Target, an N-acetylmuramoyl-L-alanine amidase domain-containing protein from a marine sediment metagenome: MPKPEAISHLILHITAAPWGTVESVRAFHIAPKPLGRAWLDIGYHYLITNPFPTFGSWREKKPIPDHDGQVCLGRDLDHDGDVDEEIGAHALGWNSKSLGIAMIGENGMLTGLQLQGALSLCRDLAHRYRVPYSNVIGHYETGANKTCPDLDMSHFRELMRDKG

Starting minibinder, 91 residues: MKKIFVVKIKFKGKTKKKKYNEEELSDLPPLEDGLIEIYADGDIFTVNIIFSKKGNKKPLTLEEVEKQLEKILKELKENGYEYEVEIEELD

Co-folded model of the target and the binder:
């Protein structure tokens, strides 16, 4: 069984849907094709929620404020809560050396609490794994032909340095 | 004026595992105008496919939704899944 390499990068993503929970994203990643990905577990190591856990809550404009900005554990194949022993499924060519951090949302729709949660989490993880802030990147910065996570990552990294 | 179709598919998962390369994150065909929401309760999956057109495009028709759904249901049947399906139109 391959082991992960030392973690050198943190990679940010959006889920590209304006609603969801860690449970619904896990179900999508686990469910069989053609409806899901047929993976062993959710591909991201962490998920940061917005106030809309379901399509209904989003469509009917019934946000649940306590769900906004929650940082949830994702991929945990051996159920020990230690995600650094897990190789994720979030960025082609990068999974063995990175942690994947996803935010529920579509382009341009991240909340302030999600951003605060992402900044706090990335600072903690970068310290824990000795990842330089220059290696906290968006999925688009891996060379993928995407805009994910639709954030100005240079600005995000500057905000990481501006600790409140 | 805008039409949203929610296609709900309910099926029981199988214990047989397929070998997929998790590094290939984009090997599923993209749905046109659809987002997927899945719930699991044990080995029972409930899948909502939300079809809608964005912006000022023409509203989706039921025929367009059914054409994409036909491809999905064919593949489920070929893989041996028994399923229930419902289509709901939302305004």

The site includes target helix residues A27 and F28, the adjoining loop through A31, P32, P34 and L35, and a patch comprising W19, F55 and R59. All structures and binding outcomes here are computed; none of these binders has been made or assayed. Each variant is compared with the template, the best design so far.

E24D/I50T/E75S alters binder loop residue E24, which has no steady target contact, strand residue I50, which rests on target W19 and F55, and helix residue E75, which touches target P34. The variant underperforms the starting design by a wide margin in silico and yields no reliable pose. A smaller, polar threonine may cover the aromatic pair poorly, but the three effects cannot be separated.

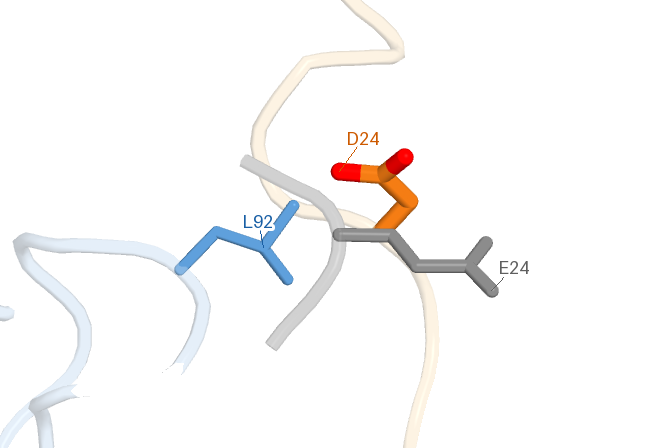
E24D near target L92, with the variant overlaid on the template's pose; the old side chain is gray, the new one orange and the target blue. Only one of the repeated predictions is pictured each time, with dashes for its possible hydrogen bonds; the text follows the consensus of the predictions, so the two can differ.

F45S replaces a ring on binder strand 3 that lies against target A31 and P32. In silico it underperforms badly, and the complex cannot be modelled with confidence. Serine probably leaves this nonpolar patch uncovered, and may also weaken the binder's own packing.

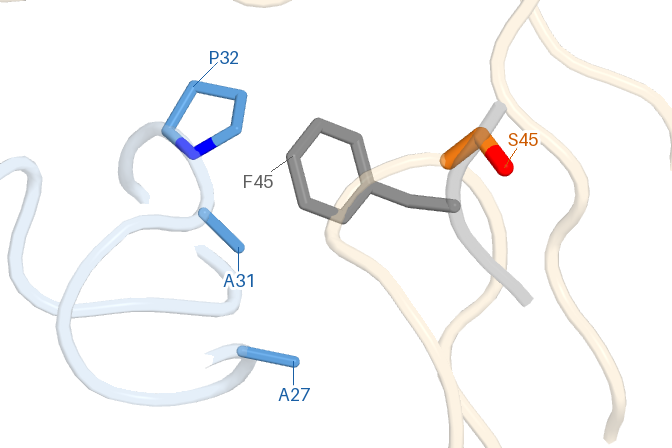
F45S overlaid on the template's pose, with target A27, A31 and P32.

I38V trims a methyl group from a binder strand 2 residue touching target A27, F28 and A31. It outperforms the template in silico and takes its place. Valine keeps A27 and F28 but gives up A31, while binder E24 gains a backbone hydrogen bond to target W39. The shorter side chain, still β-branched and suited to a strand, may seat more comfortably against the target helix.

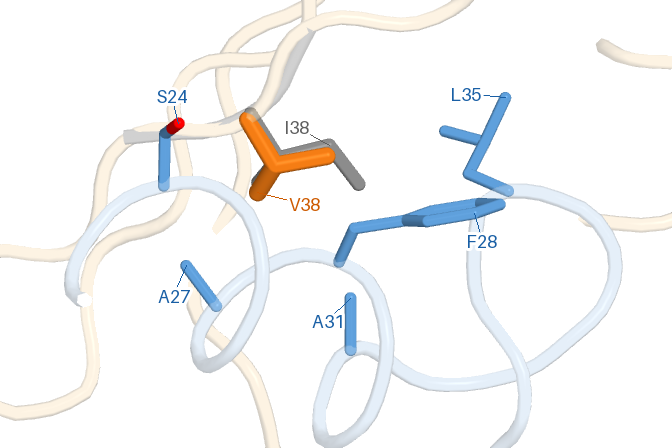
I38V with target S24, A27, F28, A31 and L35.

E24W puts an indole at the binder loop position whose backbone now bonds to target W39. The variant underperforms severely in silico, with no dependable pose. Tryptophan could in principle keep a backbone bond, so its bulk or the lost charge may be responsible, but there are no contacts to settle this.

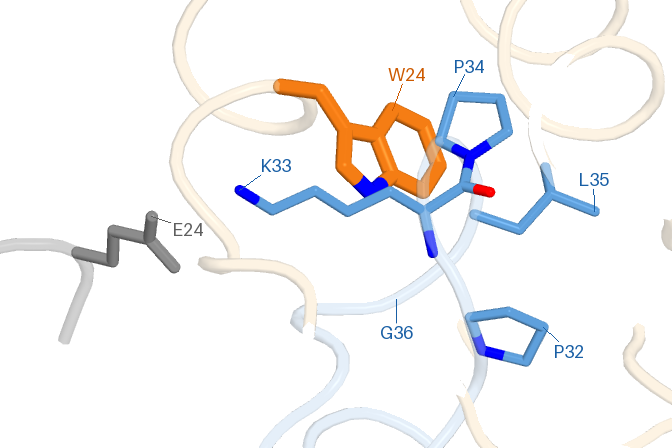
E24W overlaid on the template's pose, with target P32 through G36.

I9F enlarges a binder strand 1 residue that contacts target L35. It performs on a par with the template in silico and is not kept. Phenylalanine meets the same leucine, suggesting that either hydrophobic shape serves. Elsewhere, binder Y20 loses touch with target M1.

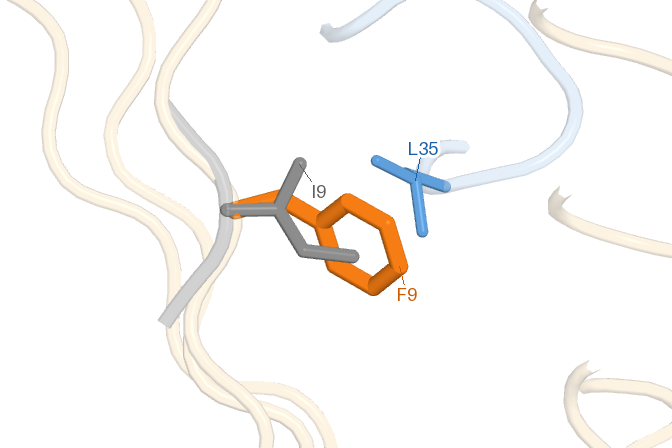
I9F beside target L35.

S26A/V47Y/E75M changes binder loop residue S26, which grazes target R37, W39 and L92, strand residue V47, on target L35, and E75, on target P34. In silico, this combination falls far short of the template. Y47 and M75 keep their partners and A26 has no steady contact, but binder I9 and F11 both leave target L35, and binder K18 approaches the like-charged target K33. Tyrosine may crowd its neighbours off the leucine, though it is not tested alone.

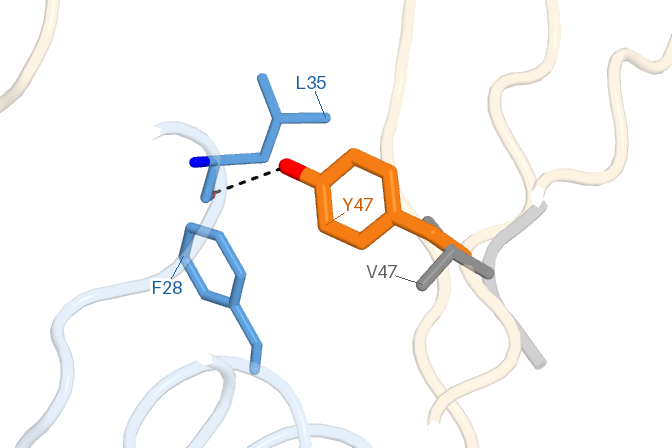
V47Y with target F28 and L35.

E75V removes the charge from the binder helix 2 residue touching target P34. The result is level with the template in silico, and E75 stays. Valine still contacts the proline, while the binder Y20 contact with target M1 drops out. Position 75 apparently offers P34 a carbon surface, for which no carboxylate is needed.

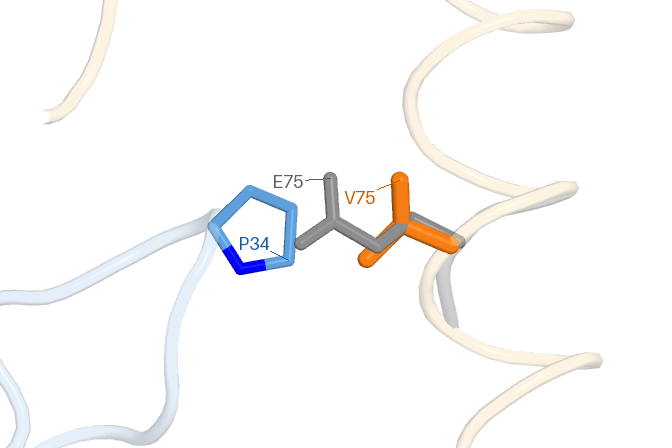
E75V beside target P34.

I72L moves the branch point of a binder helix 2 side chain that meets target L35. It neither outperforms nor underperforms in silico, and the template stands. Leucine contacts target P34 instead, plausibly an even trade between adjacent nonpolar partners.

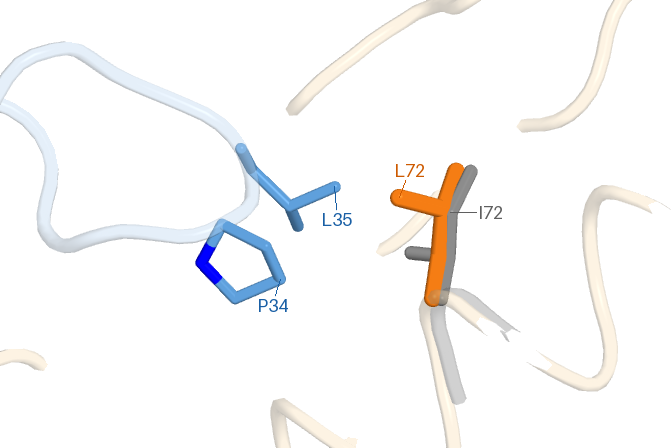
I72L with target P34 and L35.

E37Q neutralizes a binder strand 2 glutamate that hydrogen-bonds to target W19 and the backbone of target F55. This variant underperforms in silico. Glutamine rests against W19 but makes neither bond; binder I4 picks up target R59, and binder Y20 leaves target M1. Indole and backbone NH groups are both donors, so a carboxylate, with two accepting oxygens, probably suits them better than an amide.

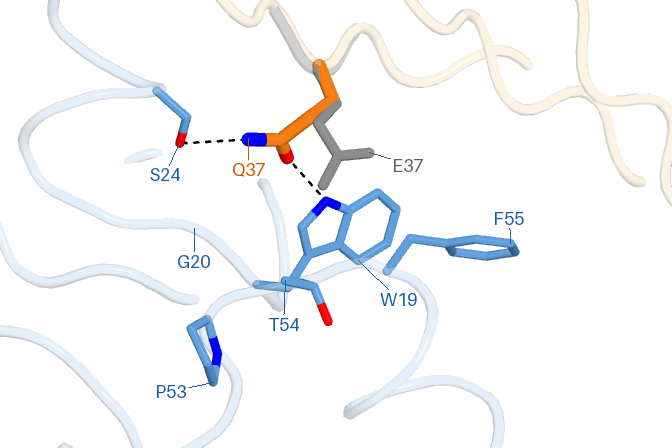
E37Q with target W19, G20, S24 and P53 through F55.

P29M replaces a proline in binder helix 1 that has no steady target contact. In silico it matches the template and is not adopted. Methionine finds no partner either. Binder I4 and T15 gain target F55 and P32, respectively, while the binder's Y20 and E24 lose target M1 and W39, shifts that seem to cancel or matter little.

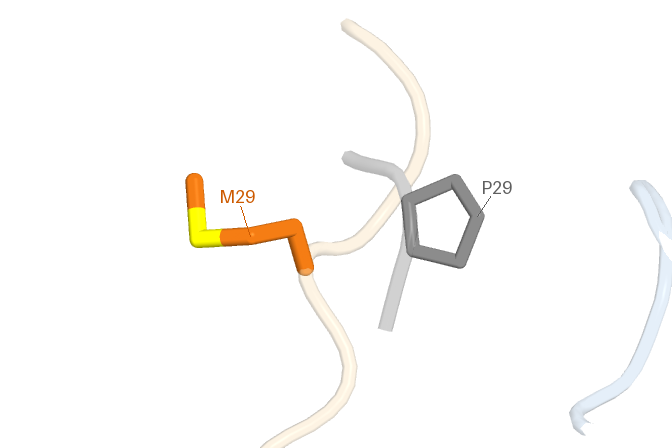
P29M, with the template overlaid on the variant's pose and no target residue near enough to draw.

E22M/K54S/L90V alters binder loop residues E22, against target N95, and K54, salt-bridged to target E106, along with strand 4 residue L90, on target F55 and R59. It underperforms the template in silico. M22 only brushes N95, S54 loses the bridge, and V90 keeps only R59. Binder K19 gains target L40 as binder Y20 loses target M1. Thinner contact at all three mutated positions may add up, with no single cause established.

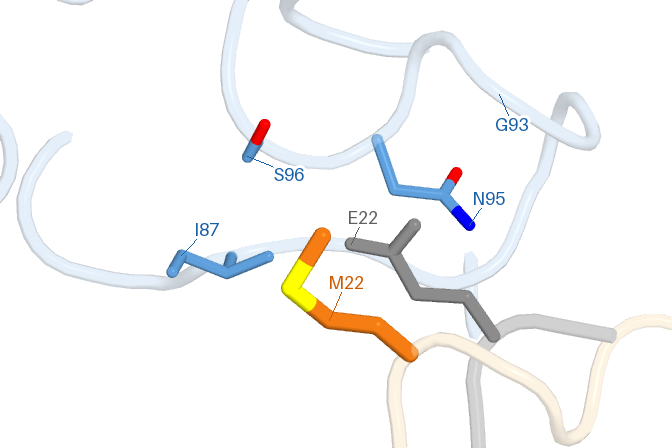
E22M with target I87, G93, N95 and S96.

Y20S/L28G/E37L changes binder loop residue Y20, which touches target M1 and L40 and bonds to the target G88 backbone, loop residue L28, on target F28, and the hydrogen-bonding E37. The variant underperforms heavily in silico. S20 has no steady contact, G28 trades packing for a backbone bond to target R37, and L37 merely leans on target W19. The bond from binder E24 to target W39 also goes. Losing the carboxylate likely contributes, as with E37Q, and removing two large side chains may compound it.

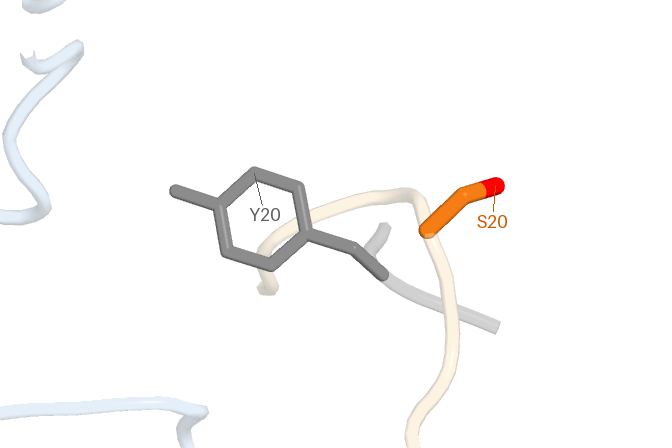
Y20S, with the template overlaid on the variant's pose and no target residue near enough to draw.

I4W/S26F/K54W places aromatics at binder strand 1 residue I4, which skims target F55 and R59, at the lightly engaged S26, and at K54, the partner of target E106. Performance in silico is essentially unchanged, so the template remains. W4 covers target F55, W58 and R59, W54 reaches target W19 and W58, and F26 has no steady partner. The new aromatic packing may just offset losing the salt bridge, binder L90's contact with F55 and binder Y20's with target M1.

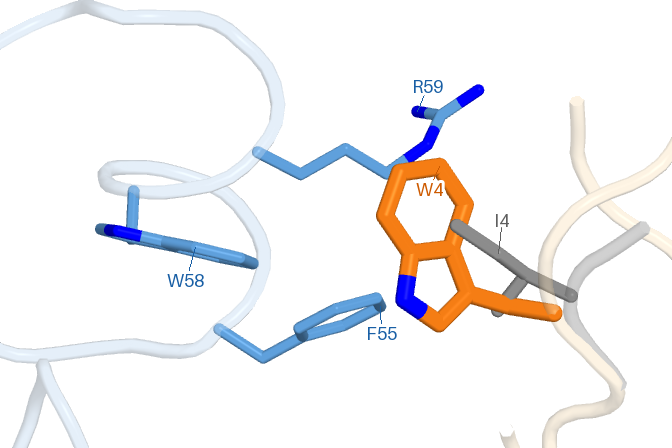
I4W with target F55, W58 and R59.

I9M/F11L/L25F exchanges three binder hydrophobics: I9, on target L35, its strand neighbour F11, on target P32 and L35, and loop residue L25, on target W39 and A89. The variant ties with the template in silico and is set aside. M9 keeps L35, L11 keeps only P32, and F25 meets target W39 and H90. Binder T15 gains target P32 and A38, and binder E22 makes a backbone bond to target N95, while the Y20 and E24 contacts with target M1 and W39 lapse. Keeping all three positions nonpolar may be what lets the interface adjust.

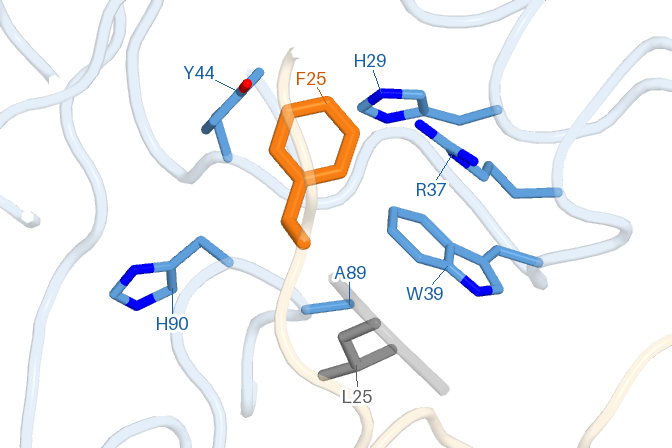
L25F, with the template overlaid on the variant's pose, among target H29, R37, W39, Y44, A89 and H90.

I9E/I72L/L90A changes binder I9 and I72, both on target L35, and binder L90, on target F55 and R59. In silico it underperforms drastically, and no credible pose emerges. I72L alone is neutral, which points toward the other two mutations. Position 9 accommodates phenylalanine and methionine, but a charge against leucine is probably costly, and alanine at 90 may be too short to reach its partners.

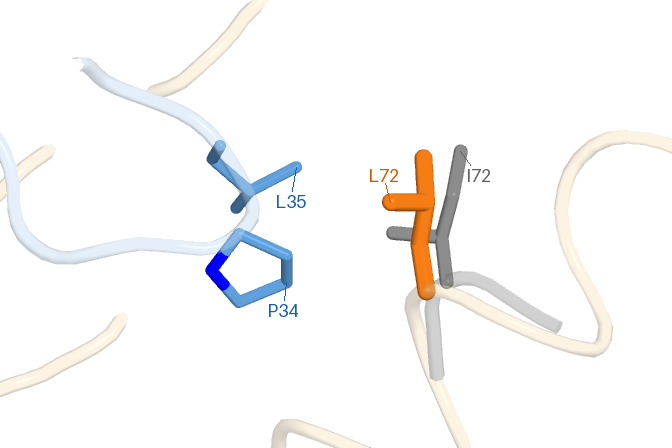
I72L with target P34 and L35.

K18E/P30F/E32K mutates binder loop residue K18 and helix 1 residues P30 and E32, none of which has a steady target contact. It outperforms the template in silico and is carried forward. F30 now lies against target L35, E18 grazes target A38, W39 and L40, and K32 has no steady partner. Binder Y20 gains target I87, while binder E24 and L25 lose target W39 and A89, respectively, so the E24 bond appears dispensable. Extra nonpolar cover for L35 is a plausible reason for the gain, but the charge reversals could also contribute.

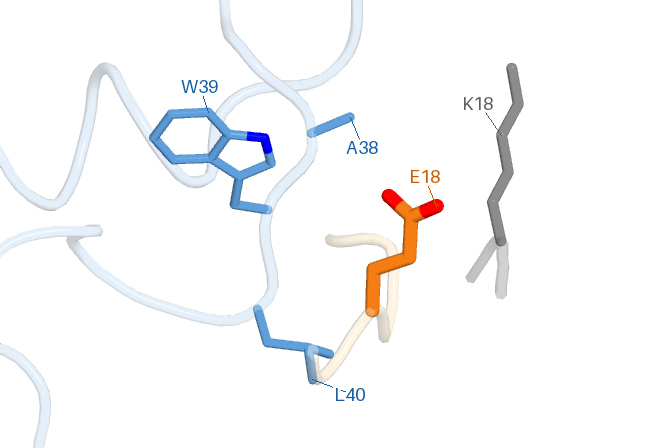
K18E, with the template overlaid on the variant's pose, beside target A38, W39 and L40.

The best design overall is K18E/P30F/E32K/I38V, which outperforms the starting binder in silico and has a confidently predicted interface: MKKIFVVKIKFKGKTKKEKYNEEELSDLPFLKDGLIEVYADGDIFTVNIIFSKKGNKKPLTLEEVEKQLEKILKELKENGYEYEVEIEELD

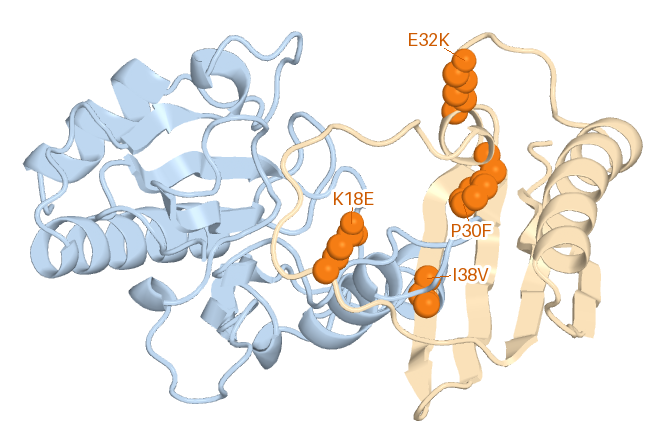
The final complex, with the target pale blue, the binder pale orange and the mutated side chains as orange spheres.

The predictions favor a binder that surrounds the target loop from A31 to L35 with nonpolar surface. Binder F45 on target A31 and P32 appears especially important, while binder I9, F11, F30, V47, I72 and L76 enclose target L35. Positions 9 and 72 tolerate other hydrophobics, and 75 needs no charge. Against target A27 and F28, valine is preferred to isoleucine at binder position 38. At target W19 and F55, the models favor a carboxylate at binder position 37, whose bond to the F55 backbone persists in the final design, accompanied by sizeable hydrophobics at 50 and 90.

The clearest predicted liabilities are serine at binder position 45, tryptophan at 24 and glutamine at 37. With less certainty, since they appear only in combinations, the predictions also discourage a charge at 9, tyrosine at 47, leucine at 37 and smaller side chains at 20, 28, 50 and 90.